# Fitting a nanobody to an IraD/Gp25-like protein

A lone tryptophan marks the binding site on our target, an IraD/Gp25-like domain-containing protein from Moorena. It sits on a leucine-rich helix, beside strands that offer valines, aromatic rings and backbone hydrogen bonds.

Target: MQLVFSPNSEELSTAVQFLVQGSLQQWLGELIQVERVEVKSEDTKLRVTVQYVIRRNQQRQVTEFERGL

Starting nanobody: EVQLVESGGGLVQPGGSLRLSCAASGVNLSNRPVGWFRQAPGKGREFVATHRVINGEGRTNYADSVKGRFTISRDNAGNSVYLQMNSLRAEDTAVYYCLFVGVERGSIAGLNLYWGQGTQVTVSS

Folding the sequences together gives this model.
């Protein structure tokens, strides 16, 4: 049995993380402070986790989505 | 409705060139992050290139396999993103997709990944 990491999977995830973080900053930067974006590739879906602070009340939130490829 | 449409794919010999276009409607891509990805038959989708604008300056990133051969660019007036592909190789054969990440309704729950339908690039003798 061999374990194989796919370099393309990590490069895909990293690229999508940059795009998501950039888009959140541009679209929602006045409402939230984005602290971290993590993207994991799982078969035909991407699991996106966003950690952020809501500026109005300073509450820290972690939200997770699944989005299709 | 946000929609991305890729075009410019085709059949080309090794060493040839193609220019892909991604035209957006329902959203203004002006200075927003965008990317190109590709998927070969039987393989997972992989990163090709991204373009971001930071402090008025374009920033690009490329997969190692395409550096020096591919160039991403954008045309804000035409609401489009391009991928110039030179020195094409058989391993560049894939369906190419552009990706835009949008946020609807001013909320984080409205974050969506918008993929185009793809354009086929085939590099063969």
């Amino acid at each position: 049995m061999q374990l194989v990491f796919s370099p393309n999977s990590e490069e895909l995830s990293t690229a999508v993380q940059f795009l998501v973080q950039g888009s959140l900053q541009q679209w929602l930067g006045e409402l939230i402070q984005v602290e971290r974006v993590e993207v994991k590739s799982e078969d035909t879906k991407l699991r996106v986790t966003v950690q952020y602070v809501i500026r109005r009340n300073q509450q820290r939130q972690v939200t997770e989505f699944e989005r299709g490829l | 409705e946000v929609q991305l449409v890729e075009s410019g794919g085709g059949l080309v010999q090794p060493g040839g060139s193609l220019r892909l276009s991604c035209a957006a409607s329902g959203v203004n891509l002006s200075n927003r992050p965008v990317g190109w990805f590709r998927q070969a038959p039987g393989k997972g989708r992989e990163f090709v290139a991204t373009h971001r604008v930071i402090n008025g300056e374009g920033r690009t990133n490329y997969a190692d396999s395409v550096k020096g051969r591919f160039t991403i660019s954008r045309d804000n007036a035409g609401n489009s993103v391009y991928l110039q592909m030179n020195s094409l190789r058989a391993e560049d054969t894939a369906v190419y997709y552009c990706l835009f990440v949008g946020v609807e309704r001013g909320s984080i729950a409205g974050l969506n990944l918008y993929w185009g339908q793809g354009t086929q690039v085939t590099v063969s003798s």

Every structure and binding effect described here is computed, not measured. Numbering runs sequentially along each chain and follows no antibody scheme.

At the start, the nanobody's CDR1 and framework meet the helix, while CDR3 spans helix and strands. Each round edits the current lead, meaning the best nanobody so far.

## Round 1

Q: What do L99->Y, F100->Y, A109->Y and L111->K do together in CDR3?

A: The variant is predicted to bind far worse, and no reliable pose emerges. Binder L99 had rested on target L19, and binder L111 on target L24. Added bulk and charge may suit these greasy contacts poorly.

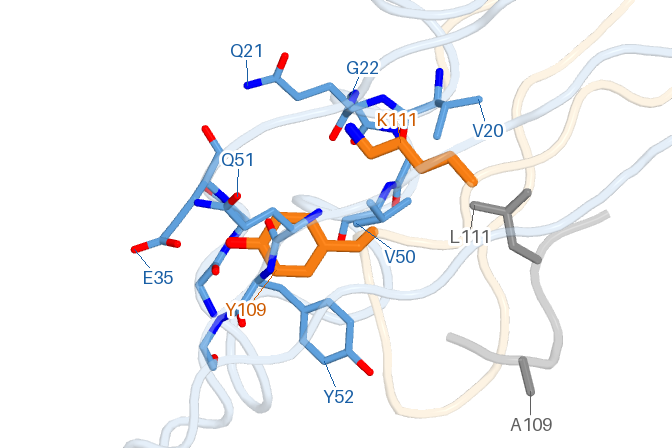
L111->K and A109->Y laid onto the earlier pose near target L24, V50 and Y52, with old side chains gray, new ones orange and target residues blue. Dashes in these pictures mark polar contacts in a single prediction; a bond that most other predictions lack is treated as absent in the text.

## Round 2

Q: How about one edit per loop: P33->N, R52->E and A109->E?

A: Predicted binding is about the same, so the lead stays. Binder N33 trades proline's packing for hydrogen bonds to target S23 and the L19 backbone, while binder V101 loses its backbone bond to that serine. Gains and losses may cancel.

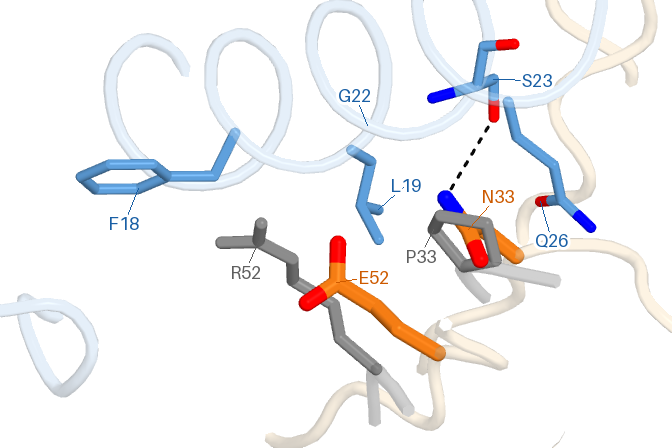
P33->N and R52->E beside target F18, L19 and S23.

## Round 3

Q: What follows from V101->A, L111->R and L113->F in CDR3?

A: This design is predicted to bind far worse and cannot be placed with confidence. Binder V101 had covered target L19, V20 and S23. Alanine offers less surface, and arginine puts charge where leucine met target L24; either could contribute.

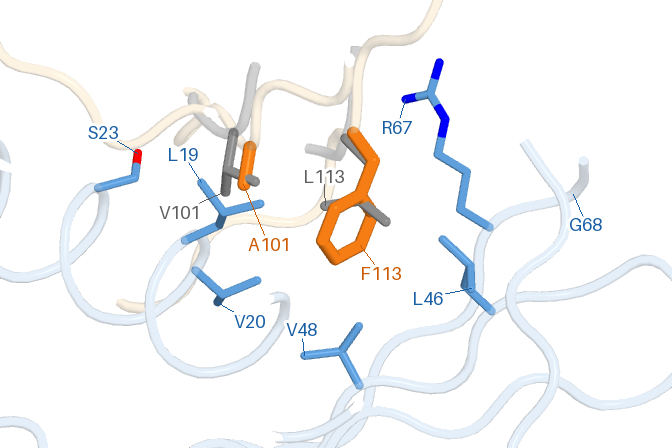
L113->F and V101->A near target V20, S23 and R67.

## Round 4

Q: Suppose CDR1's R32->K joins L111->K and L113->F?

A: It is predicted to bind worse. Binder K32 still meets target W27, and the phenylalanine adds target V16 and V20. However, binder K111 gives up target L24 and the backbone bond to target R67, plausibly the greater cost.

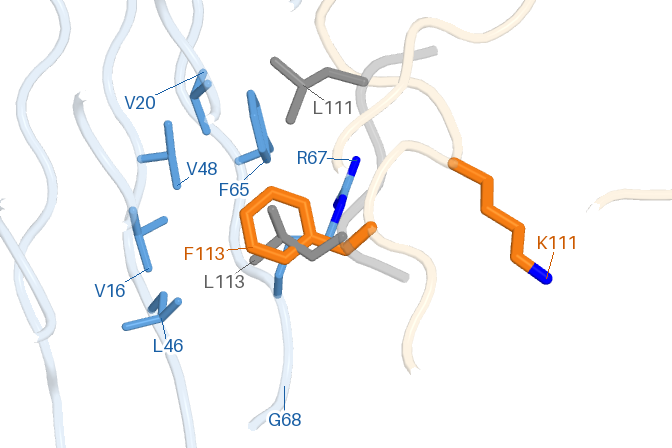
L113->F and L111->K near target V16, V20 and R67.

## Round 5

Q: What if each loop gains a leucine, through V34->L, V53->L and A109->L?

A: The result is predicted to bind better and becomes the current lead. Binder L34 and L53 only graze the target. Binder L109, where alanine made little contact, settles against target L24, V50, Y52 and F65, taking over the first three from binder I108. Filling this hydrophobic patch is the likeliest explanation, though the edit is not isolated.

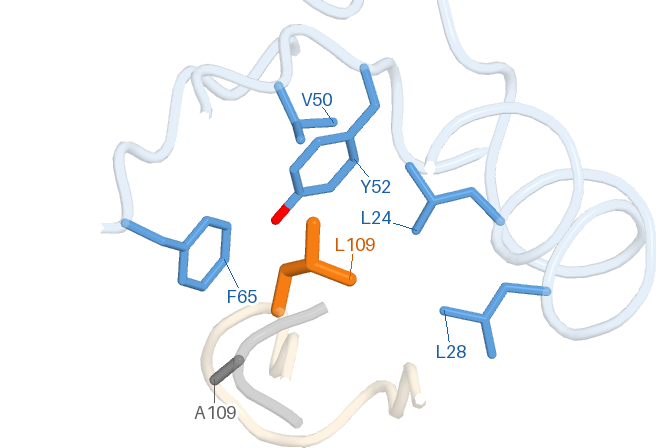
A109->L among target L24, V50, Y52 and F65.

## Round 6

Q: Where do S30->T, R32->K, L99->R and L109->Y take us?

A: To a design predicted to bind far worse. Binder Y109 leaves the hydrophobic patch for target T63, and binder R99 exchanges packing on target L19 for a bond to the target's G68 backbone. New polar contacts apparently cannot repay the lost packing.

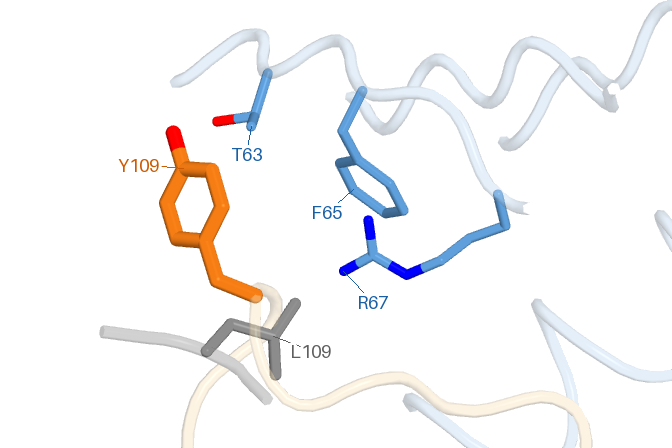
L109->Y near target T63, F65 and R67, with the old binder laid onto the new pose.

## Round 7

Q: What about N55->K in CDR2, with E104->R and G106->S in CDR3?

A: Predicted binding hardly moves, and the lead is unchanged. Binder positions 55 and 106 make no lasting contact, and 104 only brushes target L28 before and after, which probably explains the indifference.

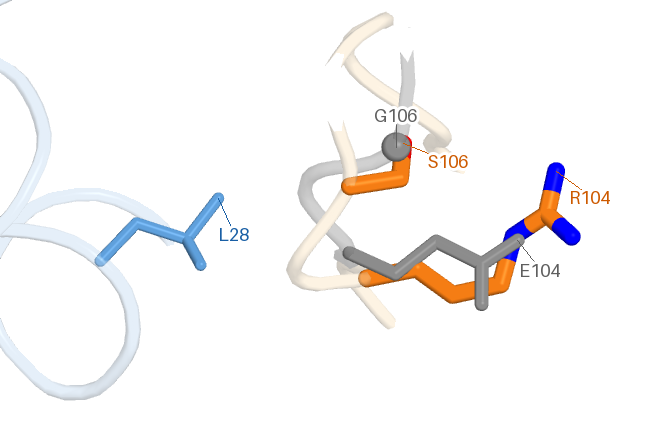
E104->R and G106->S with target L28.

## Round 8

Q: How do T50->N, L99->I and L109->F fare?

A: They yield a nanobody predicted to bind far worse. Binder positions 50 and 99 loosen from target L19, and binder F109 moves to target T63, as tyrosine did. Being hydrophobic seems insufficient here; the patch may not accommodate a ring.

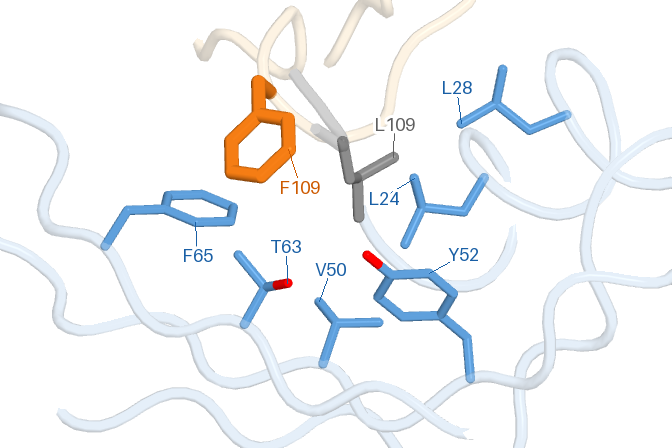
L109->F with target L24, Y52, T63 and F65.

## Round 9

Q: And R32->S with two leucine isomer swaps, L109->I and L111->I?

A: The model predicts far worse binding. Binder S32 loses target W27, and binder I109 vacates the patch, although I111 keeps its backbone bond to target R67. Isoleucine branches closer to the backbone than leucine, so shape may matter even at equal size.

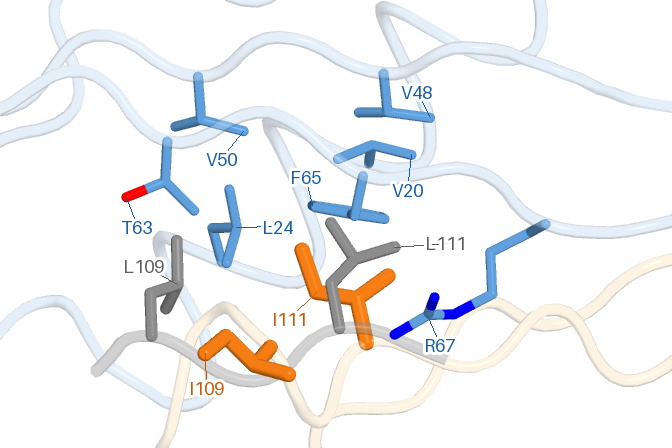
L111->I and L109->I near target L24, F65 and R67.

## Round 10

Q: What comes of R52->A, L99->F, E104->L and L111->I?

A: Binding is predicted to be far worse. In the lead, binder R52 touches target F18, L99 touches target L19, and L111 touches target V20 and F65. Without a trustworthy new pose, contacts cannot tell us which edit matters.

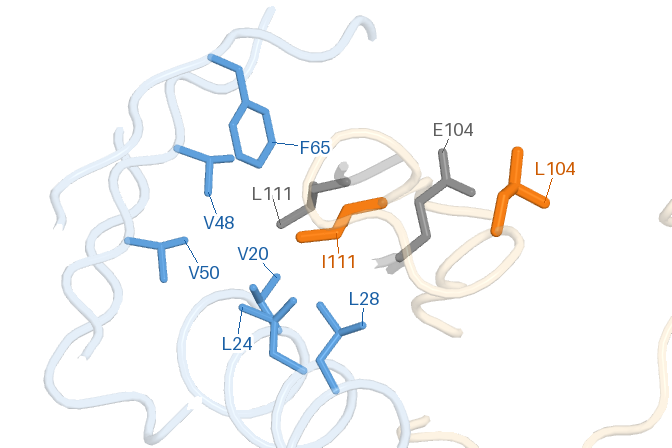
L111->I and E104->L near target V20, L28 and F65.

## Round 11

Q: What happens with P33->A, R52->M, R105->F and G106->S?

A: This variant is predicted to bind better, and all four edits carry forward. In CDR3, F105 keeps arginine's contacts with target L28 and L31 and adds target I32, Y52 and I54. In CDR2, M52 spans target F18 and L19. Nonpolar side chains plausibly suit these surfaces better than arginines, outweighing the contacts lost at binder position 33.

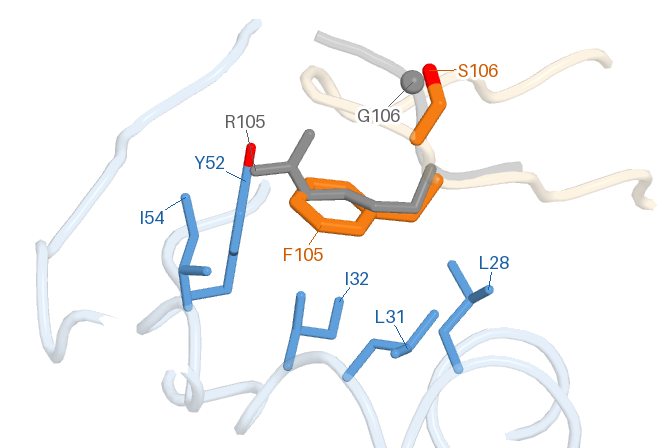
R105->F and G106->S with target L28, L31, I32, Y52 and I54.

## Round 12

Q: What do you expect from S30->N and N31->D in CDR1, plus T50->A in CDR2?

A: The design is predicted to bind better and takes over as the current lead. The edited residues scarcely reach the target, so their own contacts do not explain it. Elsewhere, binder M52 gains target G22, binder L53 gains target W27, and binder N55 makes a backbone hydrogen bond to target Q26. Perhaps CDR2 settles differently against the helix.

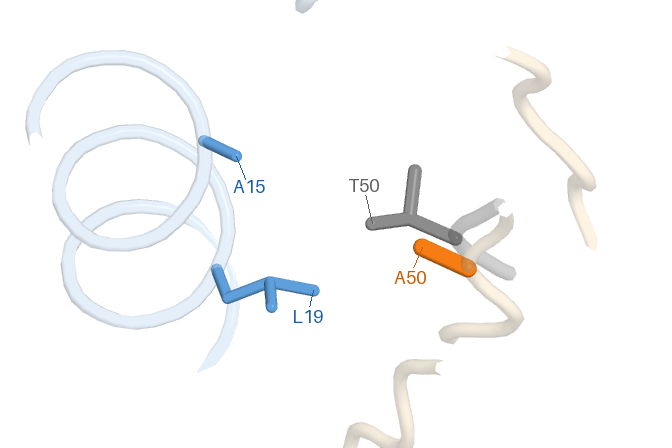
T50->A beside target A15 and L19.

## Round 13

Q: What if A33->P, M52->R, L53->V and F105->R restore four starting residues?

A: Far worse binding is predicted. The pose shifts, and although binder P33 regains its helix contacts, V53 lets go of target Q26 and W27, and binder R105 leaves the cluster around target L31. Those lost contacts probably help seat the loops.

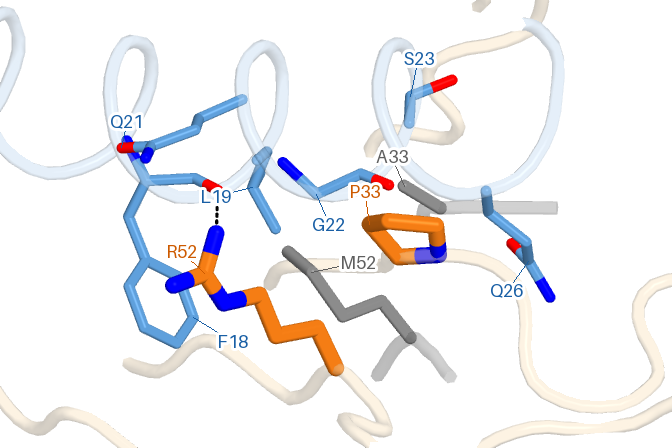
M52->R and A33->P near target F18, L19, G22 and S23.

## Round 14

Q: How does the lead respond to G56->K, L111->I and L113->H?

A: The edited version is predicted to bind far worse, with no dependable pose. Binder G56 had a backbone bond to target Q26, and both leucines contacted target R67. Losing glycine's flexibility or leucine's shape could be responsible.

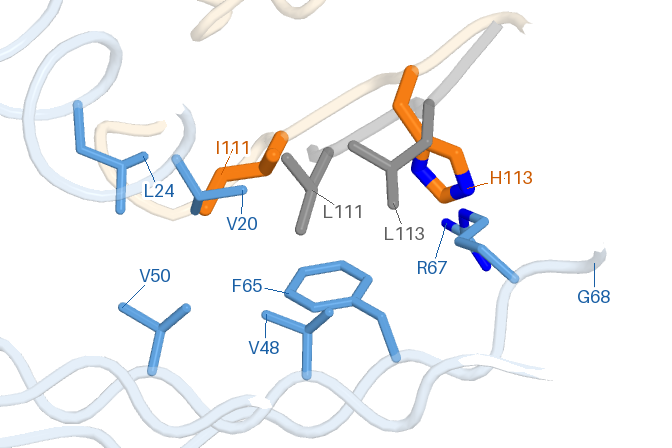
L111->I and L113->H laid onto the earlier pose near target V20, F65 and R67.

## Round 15

Q: What is the effect of R32->Y, L109->I, L111->T and L113->I?

A: This combination is predicted to bind far worse. Binder Y32 loses target W27, I109 slides toward target L28 and I32, and T111 loses target V48. Binder W115 also drops its bond to target G68, suggesting a wider disturbance along the strand.

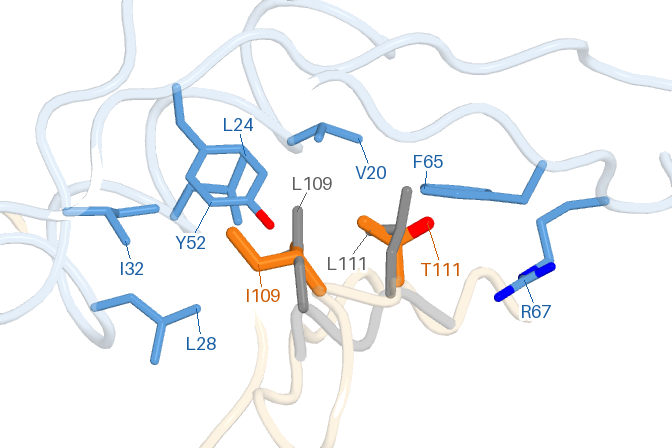
L109->I and L111->T among target V20, L28, I32, Y52 and F65.

## Round 16

Q: Where does M52->E lead, alongside L53->V and F105->R?

A: The nanobody is predicted to bind worse. Its pose shifts, binder E52 retains only target L19, V53 merely skims target Q26, and binder R105 finds no stable partner. As in round 13, reduced nonpolar packing is a reasonable explanation.

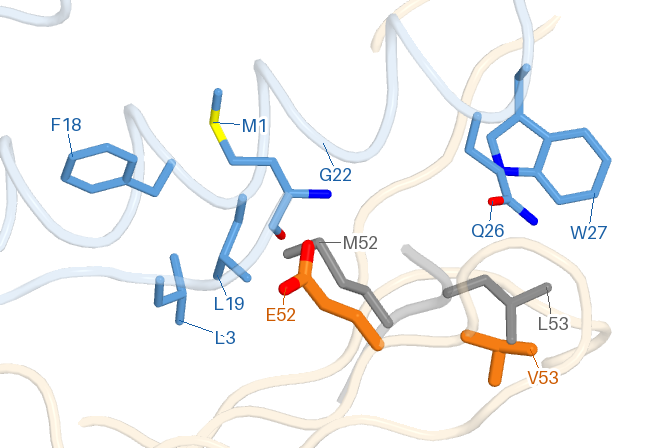
M52->E and L53->V near target F18, L19, Q26 and W27.

## Round 17

Q: What would R32->K, M52->I, L99->E and V103->F do?

A: Predicted binding is far worse, and the pose is uncertain. Binder V103 had nestled against target S23, L24 and L28, where a ring may be too large. Binder E99 could also bring charge near target V16 and L19.

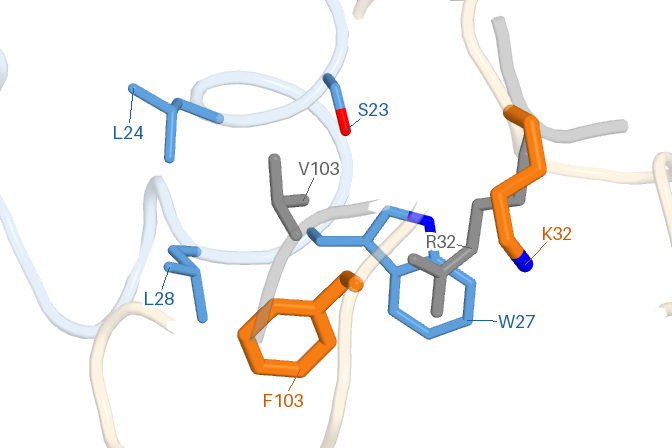
V103->F and R32->K beside target S23, L24, W27 and L28.

## Round 18

Q: How about L53->Y, L99->M, L111->T and L113->S?

A: This set is predicted to bind far worse, and no convincing complex emerges. Binder L111 had packed against target V20, V48 and F65, and L113 against target R67. Small polar replacements would presumably cover that surface less well.

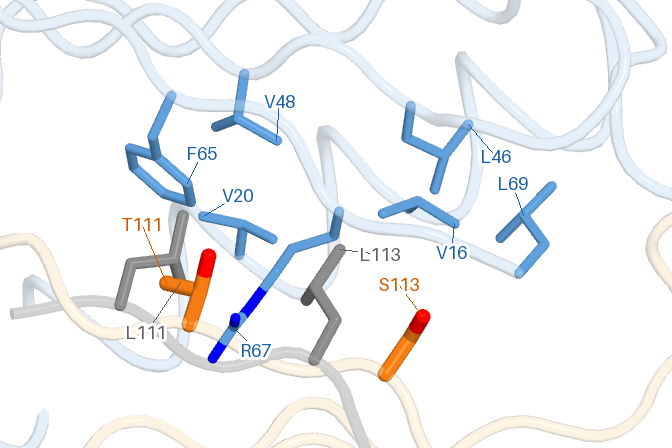
L111->T and L113->S near target V20, V48, F65 and R67.

## Round 19

Q: What results from D31->M, R32->I and V103->T?

A: A design predicted to bind far worse. The pose shifts: binder M31 and T103 now meet target W27, while binder positions 32 and 53 lose it. Threonine resembles valine in shape, but its hydroxyl may be unwelcome beside target L24 and L28.

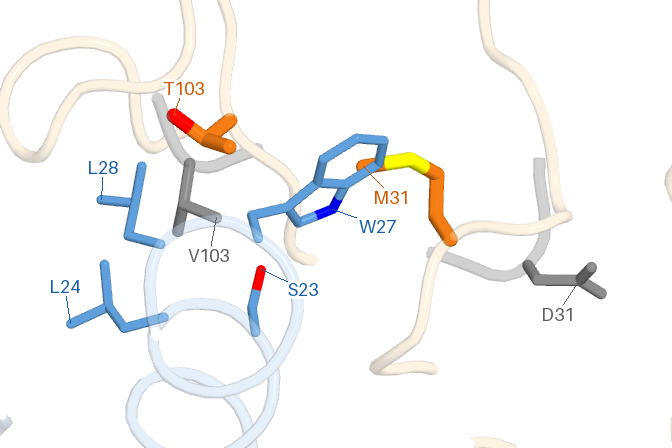
V103->T and D31->M with target S23, L24, W27 and L28.

## What this target wants

The best design is that of round 12, predicted to bind far better than the start. It carries S30->N, N31->D, P33->A, V34->L, T50->A, R52->M, V53->L, R105->F, G106->S and A109->L.

Final nanobody: EVQLVESGGGLVQPGGSLRLSCAASGVNLNDRALGWFRQAPGKGREFVAAHMLINGEGRTNYADSVKGRFTISRDNAGNSVYLQMNSLRAEDTAVYYCLFVGVEFSSILGLNLYWGQGTQVTVSS

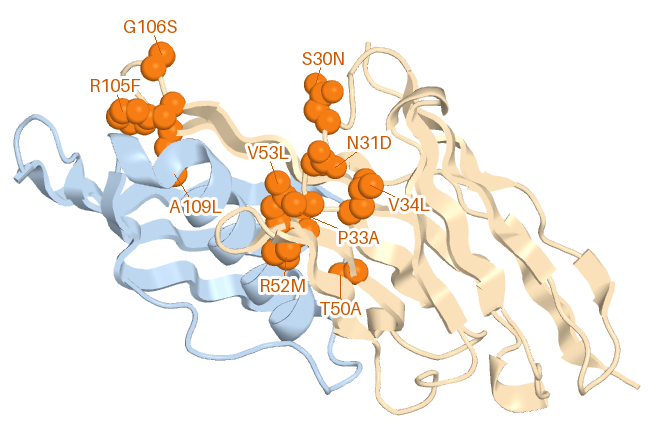
The final complex, with the target pale blue, the binder pale orange and side chains that differ from the start as orange spheres.

Because edits always come in groups, preferences at single positions are inferences. The predictions favor a hydrophobic CDR3 with particular shapes: leucine at 109 against target L24, V50, Y52 and F65, phenylalanine at 105 against target L28, L31 and I32, and compact valines at 101 and 103. They also favor leucines at binder 111 and 113, along with the backbone bond from 111 to target R67.

Along the helix, they favor nonpolar binder M52 over target F18 and L19, and binder L53 and R32 against target W27. The framework completes the interface, with binder F37 on the helix and W115 bonded to target G68.

They disfavor rings or isoleucine at binder 109, charged or small polar residues at 111, and a return to charge at 52 and 105. Every variant that replaces binder R32, L99, L111 or L113 is predicted to bind worse, even when the swap looks conservative, so the predictions favor keeping those residues.